Side-chain swaps in a minibinder against an ECF sigma factor

The target is a bacterial RNA polymerase sigma-70 factor of the ECF subfamily.

Target sequence: MFEPERLYDLYFDTVYKVCFLYMKNPEDTKDMVQETFYQMLHKPFNYESDEKTKAWLIVCASNICKNNLKKWWKKQTVSYDEEIGNQVEMSTTDDYANDVYQSVMALEEKYSIPIYLYYYEGYSTIEIAKMLNSKPSTIQTRLAKAREILKMELE

Starting minibinder: MNKSLAIYAKIMSGEGSDRFIDFVERKLETSSKSNEESIADLELLRDTYRELGEDAAVAKLERIIRKFQ

Predicted complex (target, then binder):
């Protein structure tokens, strides 16, 4: 049933990962996660199932992050913050499983979000297209391009 | 080896499997992992590719596993 604390504990990691794919740093990610769960608590919410709540949280987190990034662009007058784009793999020798995960997280969000939703969360391309307000063919193309980028990074 | 490695193998199924297996082999040859830990990682990958029907990847991984035994 709708128990906010239970749903928070259940889906915190998922929401965090989605927000991180957009924001690329822990501090902004934490802010977006906080806002996502704030909206679950304070918007009219018709709980139907845990799986539908998960999908709702992913869409909510995605929209919050997109809107935040748009606001950042609009407020930028001269500044160019190029540093954020360089999320190079950190651990190179101790935990290569983390290295491959970090490679996925470092992709541009137009690639990393479809990869994450398809492979990590198991959504179909049709479901992902609906969640992201996109076409299934666009999602298929983005998945193919993401796989190509990731394959080239294995060299 | 954990969920991340198995998921990445699925991402690299087909075209990318050969290159991903080479990547894992290189990392294991220079890692501090024991042979038992290395074999566990390789078996996870082999089982993942077996489920996907990637017979060439399975055969390649079985050859690599023998190097650590």
């Amino acid at each position: 049933m709708f128990e906010p604390e239970r749903l928070y504990d259940l889906y915190f990691d998922t929401v965090y990962k989605v927000c991180f794919l957009y924001m690329k740093n822990p501090e902004d990610t934490k802010d977006m996660v906080q806002e996502t769960f704030y909206q679950m608590l304070h918007k009219p919410f018709n709980y139907e199932s845990d799986e539908k709540t998960k999908a709702w949280l992913i869409v909510c987190a995605s929209n919050i992050c997109k809107n935040n990034l748009k606001k950042w662009w609009k407020k930028q007058t001269v500044s160019y913050d190029e540093e954020i784009g360089n999320q190079v793999e950190m651990s190179t020798t101790d935990d290569y499983a983390n290295d491959v995960y970090q490679s996925v997280m470092a992709l541009e969000e137009k690639y990393s979000i479809p990869i994450y939703l398809y492979y990590y969360e198991g959504y179909s391309t049709i479901e992902i297209a609906k969640m992201l307000n996109s076409k299934p063919s666009t999602i298929q193309t983005r998945l193919a391009k993401a796989r190509e980028i990731l394959k080239m990074e294995l060299e | 080896m954990n969920k991340s490695l198995a998921i990445y193998a699925k991402i690299m199924s087909g075209e990318g499997s050969d290159r991903f297996i080479d990547f894992v082999e290189r990392k294991l040859e220079t890692s501090s992992k024991s042979n038992e830990e290395s074999i566990a990682d390789l078996e996870l990958l082999r089982d993942t590719y077996r489920e996907l029907g990637e017979d060439a990847a399975v055969a390649k991984l079985e050859r690599i596993i023998r190097k650590f035994q």

Nothing here is measured: the interfaces are computer models, and every effect on binding is predicted by scoring them.

Variant 1. With I11V, predicted affinity is far lower than for the starting design. The binder's I11, on its first helix, lies against I115 and Y119 of the target, whereas the valine variant cannot be placed reliably on the target. Valine keeps the branched, nonpolar character of isoleucine but is one carbon shorter, which suggests that this position needs the full reach of the longer side chain.

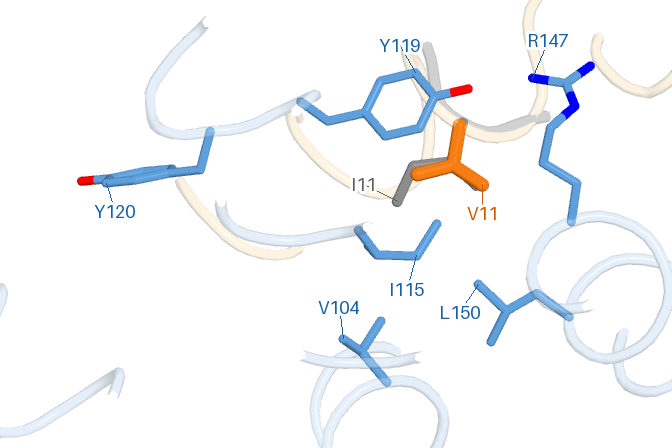
I11V beside target residues I115, Y119 and L150, with the old side chain in gray, the new one in orange and the target's residues in blue. These views use one predicted model apiece and draw its polar contacts as dashes; the text follows the consensus of the predictions, so the two can differ.

Variant 2. The pair F23V/D41M scores far below the starting design, which remains the incumbent. F23, on the binder's second helix, covers the target's V100 and L154, and D41, on the third, forms a hydrogen bond with the target's Y96. After the swaps the model finds no dependable binding arrangement. Valine offers much less nonpolar surface than phenylalanine, and methionine is a poor substitute for a carboxylate in a hydrogen bond. Either change, or both, could account for the loss.

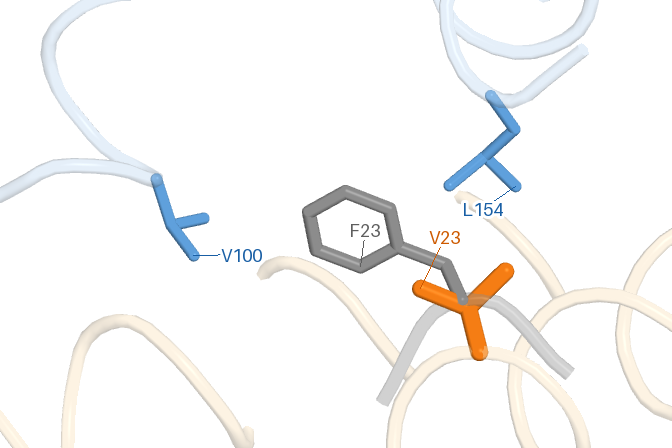
F23V with target residues V100 and L154.

Variant 3. Computed binding goes down sharply with I7T/V24N. In the incumbent, I7 on the first helix rests against the target's Y119 and Y120, while V24 on the second meets the target's Y96. The variant's position on the target is uncertain. Both swaps put a polar group where a hydrocarbon side chain met a tyrosine, and the likely cost is that of shedding water without gaining a partner, though their separate effects are unknown.

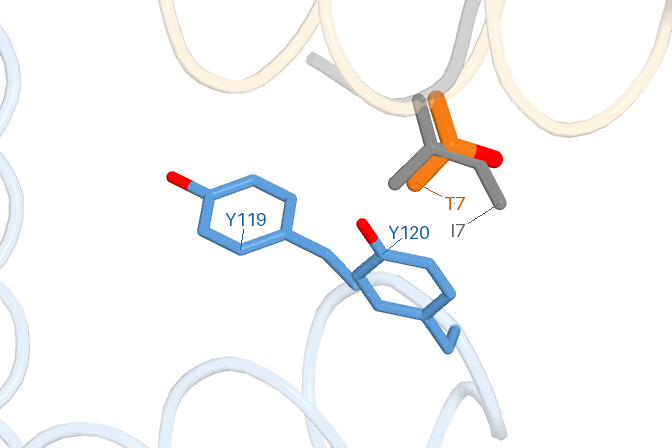
I7T with target residues Y119 and Y120.

Variant 4. S4Q is superior by the score and becomes the incumbent. The serine, near the start of the binder's first helix, only grazes the target's A97, V100 and Y101. Glutamine reaches far enough to settle against A97 and Y101. The gain probably comes from this added surface contact, made by a side chain whose polar tip can still tolerate water.

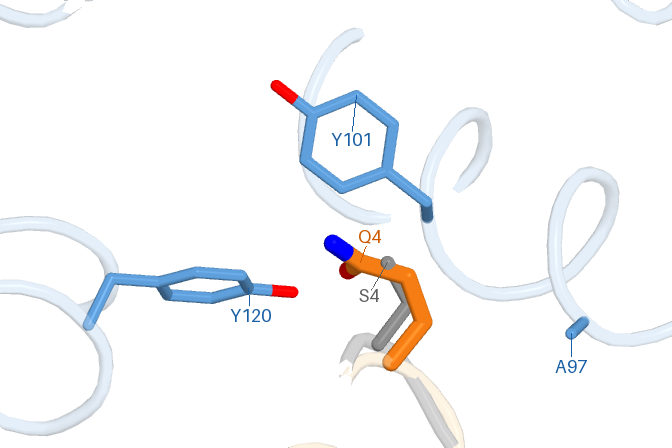
S4Q with target residues A97, Y101 and Y120.

Variant 5. Predicted affinity is higher with E15D, and the swap is carried forward alongside Q4. In the loop between the binder's first two helices, E15 forms a salt bridge with the target's K151. Aspartate keeps that bridge and adds one to the target's R147. The charge is unchanged, so the advantage appears to be geometric: the shorter side chain holds its carboxylate where both basic residues can reach it.

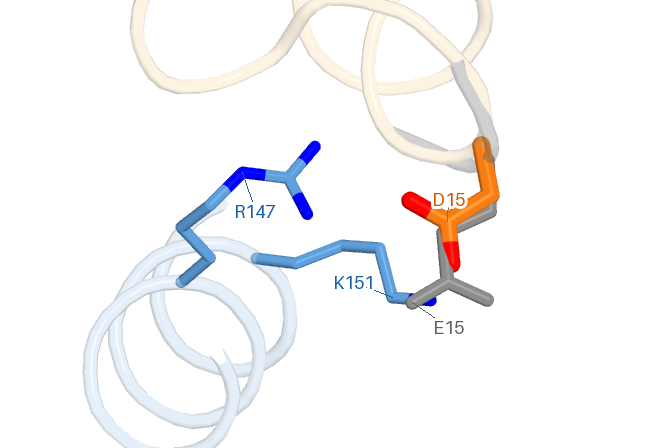
E15D with target residues R147 and K151.

Variant 6. K27M scores far below the incumbent. The binder's K27, on the second helix, lies along the target's Y96, and methionine does the same, so the direct contacts do not explain the drop. What methionine lacks is the positive charge. The target's acidic D94 and D99 are nearby, and a reasonable inference is that lysine benefits from their attraction even without a steady salt bridge.

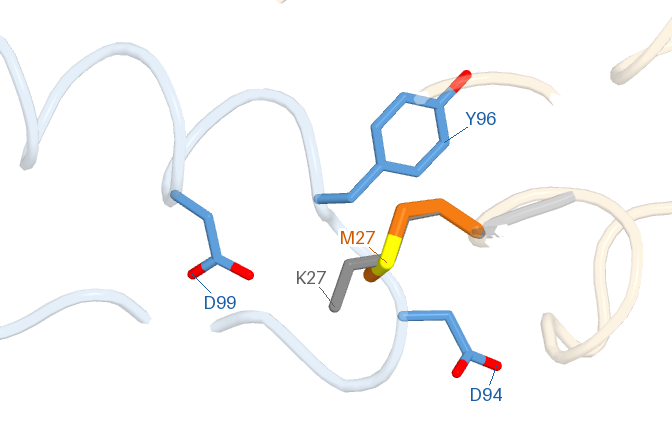
K27M with target residues D94, Y96 and D99.

Variant 7. Computed binding goes down with S17A. Neither serine nor alanine at this position, early in the binder's second helix, makes lasting contact with the target. Elsewhere, however, the binder's D15 loses its salt bridge with the target's R147. A serine near the start of a helix can steady the local backbone through its hydroxyl, so the swap may act indirectly, by disturbing the neighboring loop.

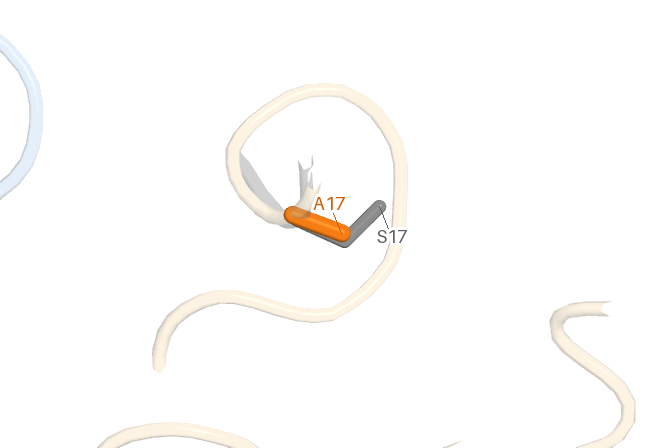
S17A, with no target residue close enough to be drawn.

Variant 8. K27N is markedly inferior by the score. Where the binder's lysine leans on the target's Y96, the asparagine variant yields no trustworthy model of the complex. Asparagine is short and neutral, so it supplies neither a long hydrocarbon stem for the ring nor a charge for the nearby aspartates. Polarity alone does not seem to replace lysine.

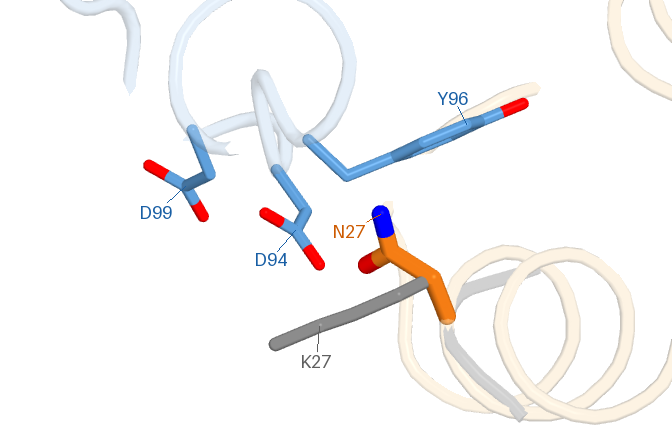
K27N, overlaid on the earlier design's pose, with target residues D94, Y96 and D99.

Variant 9. Y8F/R19V scores above the incumbent and replaces it, joining Q4 and D15. On the binder's first helix, F8 meets the same target residues as the tyrosine did: V100, V104, L150 and L154. Removing a hydroxyl from such nonpolar surroundings is plausibly helpful. On the second helix, V19 retains the arginine's contact with the target's K151, L154 and E155, but gives up a hydrogen bond to the K151 backbone and a salt bridge with E155. The bridge from the binder's D15 to the target's R147 also disappears. These polar links are thus dispensable in this combination, although the gain cannot be assigned to either swap alone.

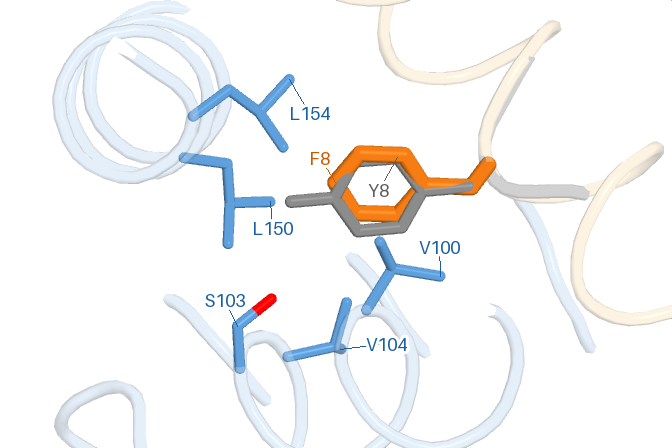
Y8F with target residues V100, V104, L150 and L154.

Variant 10. For Q4R/F8W, predicted affinity is much lower. The binder's R4 forms a hydrogen bond with the target's N98 but abandons the glutamine's contacts with A97 and Y101. W8 still meets the target's V100, V104 and L150, yet loses L154. In addition, the binder's L5 parts from the target's A97, and its S32 no longer hydrogen bonds to the target's D94. The larger side chains may be disturbing the seating of the binder, though which matters more is unresolved.

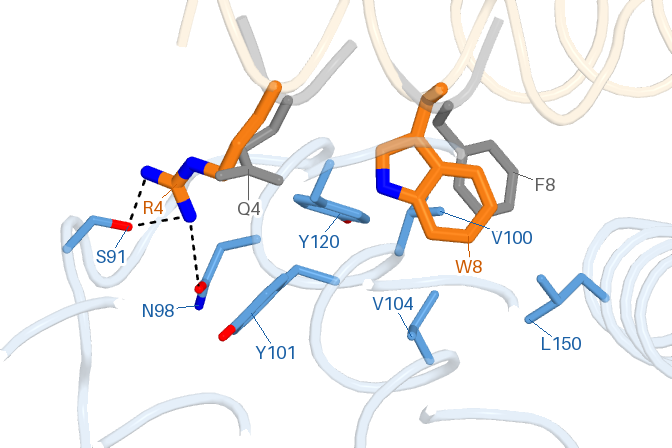
Q4R/F8W with target residues including N98, V100, Y101, V104 and L150.

Variant 11. I7M/I11F falls far below the incumbent in score. M7 preserves the contacts with the target's Y119 and Y120. F11 keeps those with I115 and Y119, along with a backbone hydrogen bond to R147, and extends to A146, R147 and L150. The binder also gains contacts from K3 to the target's Y120 and from F20 to V100, plus a salt bridge from K27 to D99. Against this, the binder's L5 leaves the target's Y96 and A97, and M12 leaves R147. The bulkier ring may lever the first helix out of place, although M7 could contribute. Added contacts need not mean a better fit.

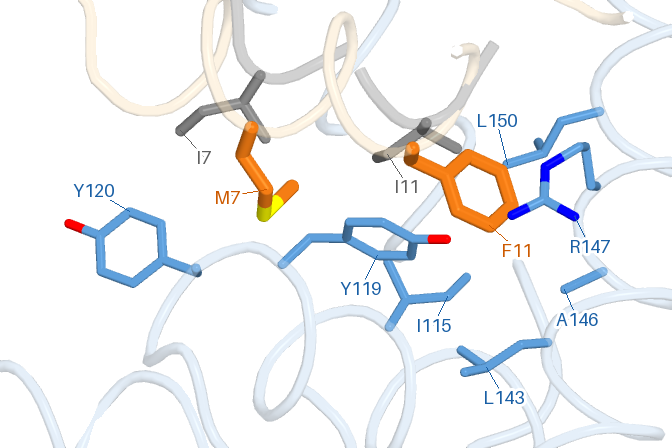
I7M/I11F with target residues including I115, Y119, Y120, A146, R147 and L150.

Variant 12. With K27D, computed binding goes down steeply. The incumbent's lysine lies against the target's Y96, but the aspartate variant has no well-defined placement. This swap shortens the side chain and reverses its charge near the target's D99. Repulsion is a likely factor, but the neutral swaps here also score far lower, so the common explanation is the loss of the positive charge.

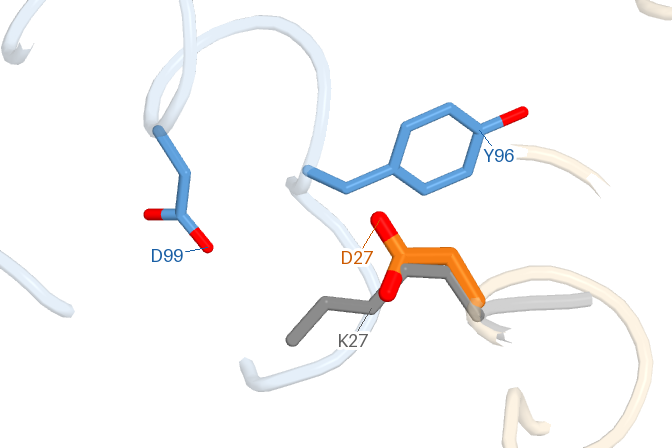
K27D, overlaid on the earlier design's pose, with target residues Y96 and D99.

Variant 13. F8Y/M12I is inferior by the score. Restoring tyrosine at binder position 8 leaves the contacts with the target's V100, V104, L150 and L154 intact. One helical turn along, I12 keeps the methionine's contacts with the target's K151 and L154 but trades R147 for L150. The result fits a preference for phenylalanine in a nonpolar site, but the stiffer, branched isoleucine could equally be responsible.

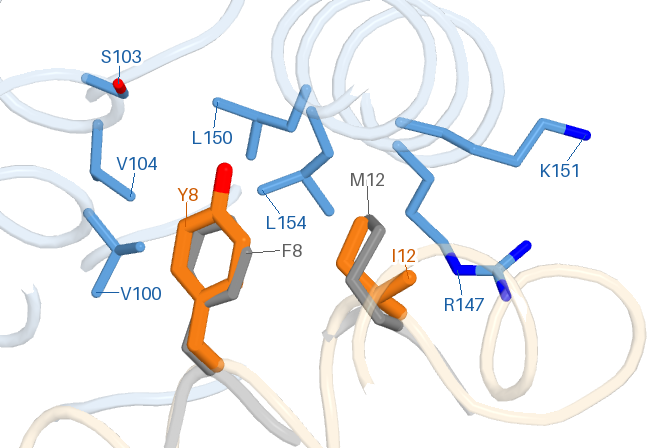
F8Y/M12I with target residues including V100, V104, R147, L150, K151 and L154.

Variant 14. Predicted affinity is far lower for K10M/K27W. The binder's K10, on the first helix, only brushes the target's Y119, while K27 lies along the target's Y96. With both replaced, the model cannot settle on a binding mode. The result agrees with the other losses of lysine at position 27 and gives no sign that a large aromatic group can stand in for it. The effect of K10M itself remains unknown.

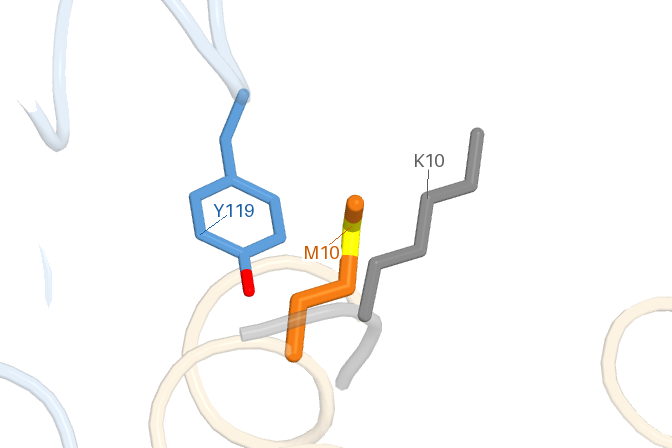
K10M, overlaid on the earlier design's pose, with target residue Y119.

Variant 15. L5F/D41F scores far below the incumbent. On the binder's first helix, L5 fits against the target's Y96 and A97, whereas F5 keeps no consistent hold on the target. On the third helix, F41 touches Y96 but cannot make the aspartate's hydrogen bond. The binder shifts on the target, with its F23 losing Y96 and V100 and its V24 losing Y96. The new rings probably crowd a closely fitted region, though the cost cannot be divided between them.

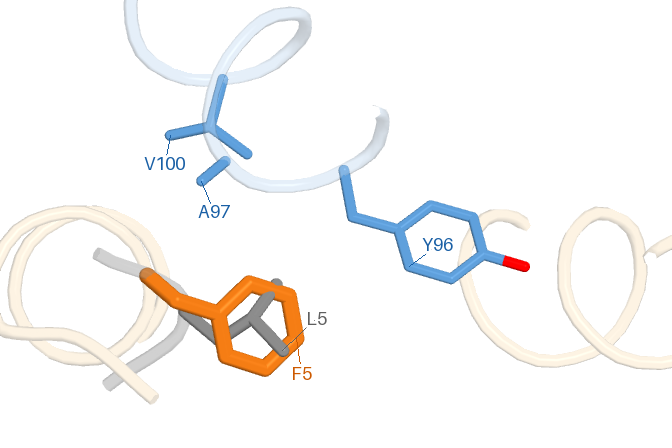
L5F with target residues Y96, A97 and V100.

Variant 16. R26K leaves computed binding essentially unchanged, and the incumbent stays. R26, on the binder's second helix, donates a hydrogen bond to the backbone of the target's L154, while lysine makes no persistent contact. That bond appears to add little, perhaps because water competes for it, at least when the positive charge is retained.

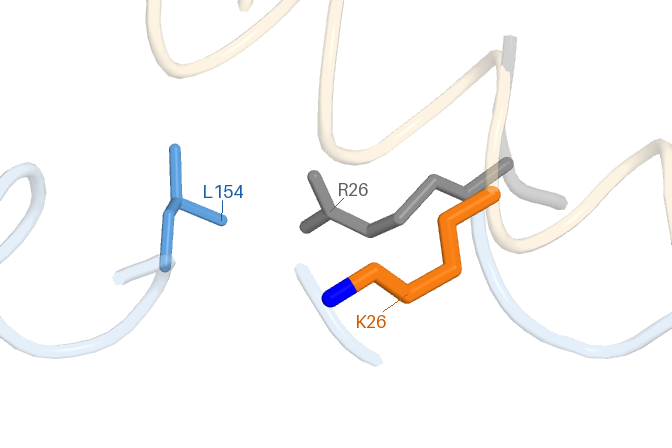
R26K with target residue L154.

The best design overall is variant 9, which carries S4Q/Y8F/E15D/R19V. Its predicted affinity is far higher than that of the starting design, and its interface is modelled with confidence.

Final minibinder: MNKQLAIFAKIMSGDGSDVFIDFVERKLETSSKSNEESIADLELLRDTYRELGEDAAVAKLERIIRKFQ

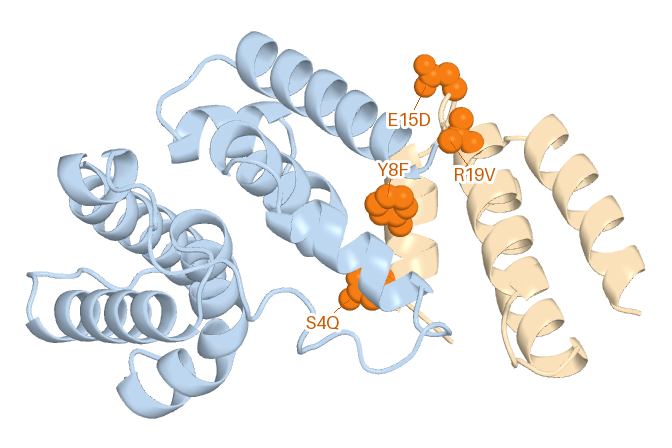
The whole final complex, with the target in pale blue, the binder in pale orange and the side chains that differ from the start as orange spheres.

The predictions favor a closely fitted nonpolar core carried by the binder's first two helices. F8 and F23 address the target surface formed by V100, V104, L150 and L154, with M12, V19 and F20 adjoining at L154. I7 and I11 cover the target's I115, Y119 and Y120. Isoleucine at 11 is clearly preferred to valine, while the preferences at 7, 8, 12, 19 and 23 rest on paired swaps and are less certain.

Around the target's Y96, the favored arrangement has aliphatic side chains at binder positions 5, 24 and 28, a hydrogen-bonding aspartate at 41 and, with the strongest support, lysine at 27, probably for its charge as well as its length. At the margins, the models prefer glutamine at 4 to reach the target's A97 and Y101, aspartate at 15 to face its K151, and serine at 17 despite its lack of direct contact. Position 26 accepts arginine or lysine. The predictions argue against removing the charge at 27, against shrinking core side chains or making them polar, and against forcing larger aromatic rings into positions that already fit.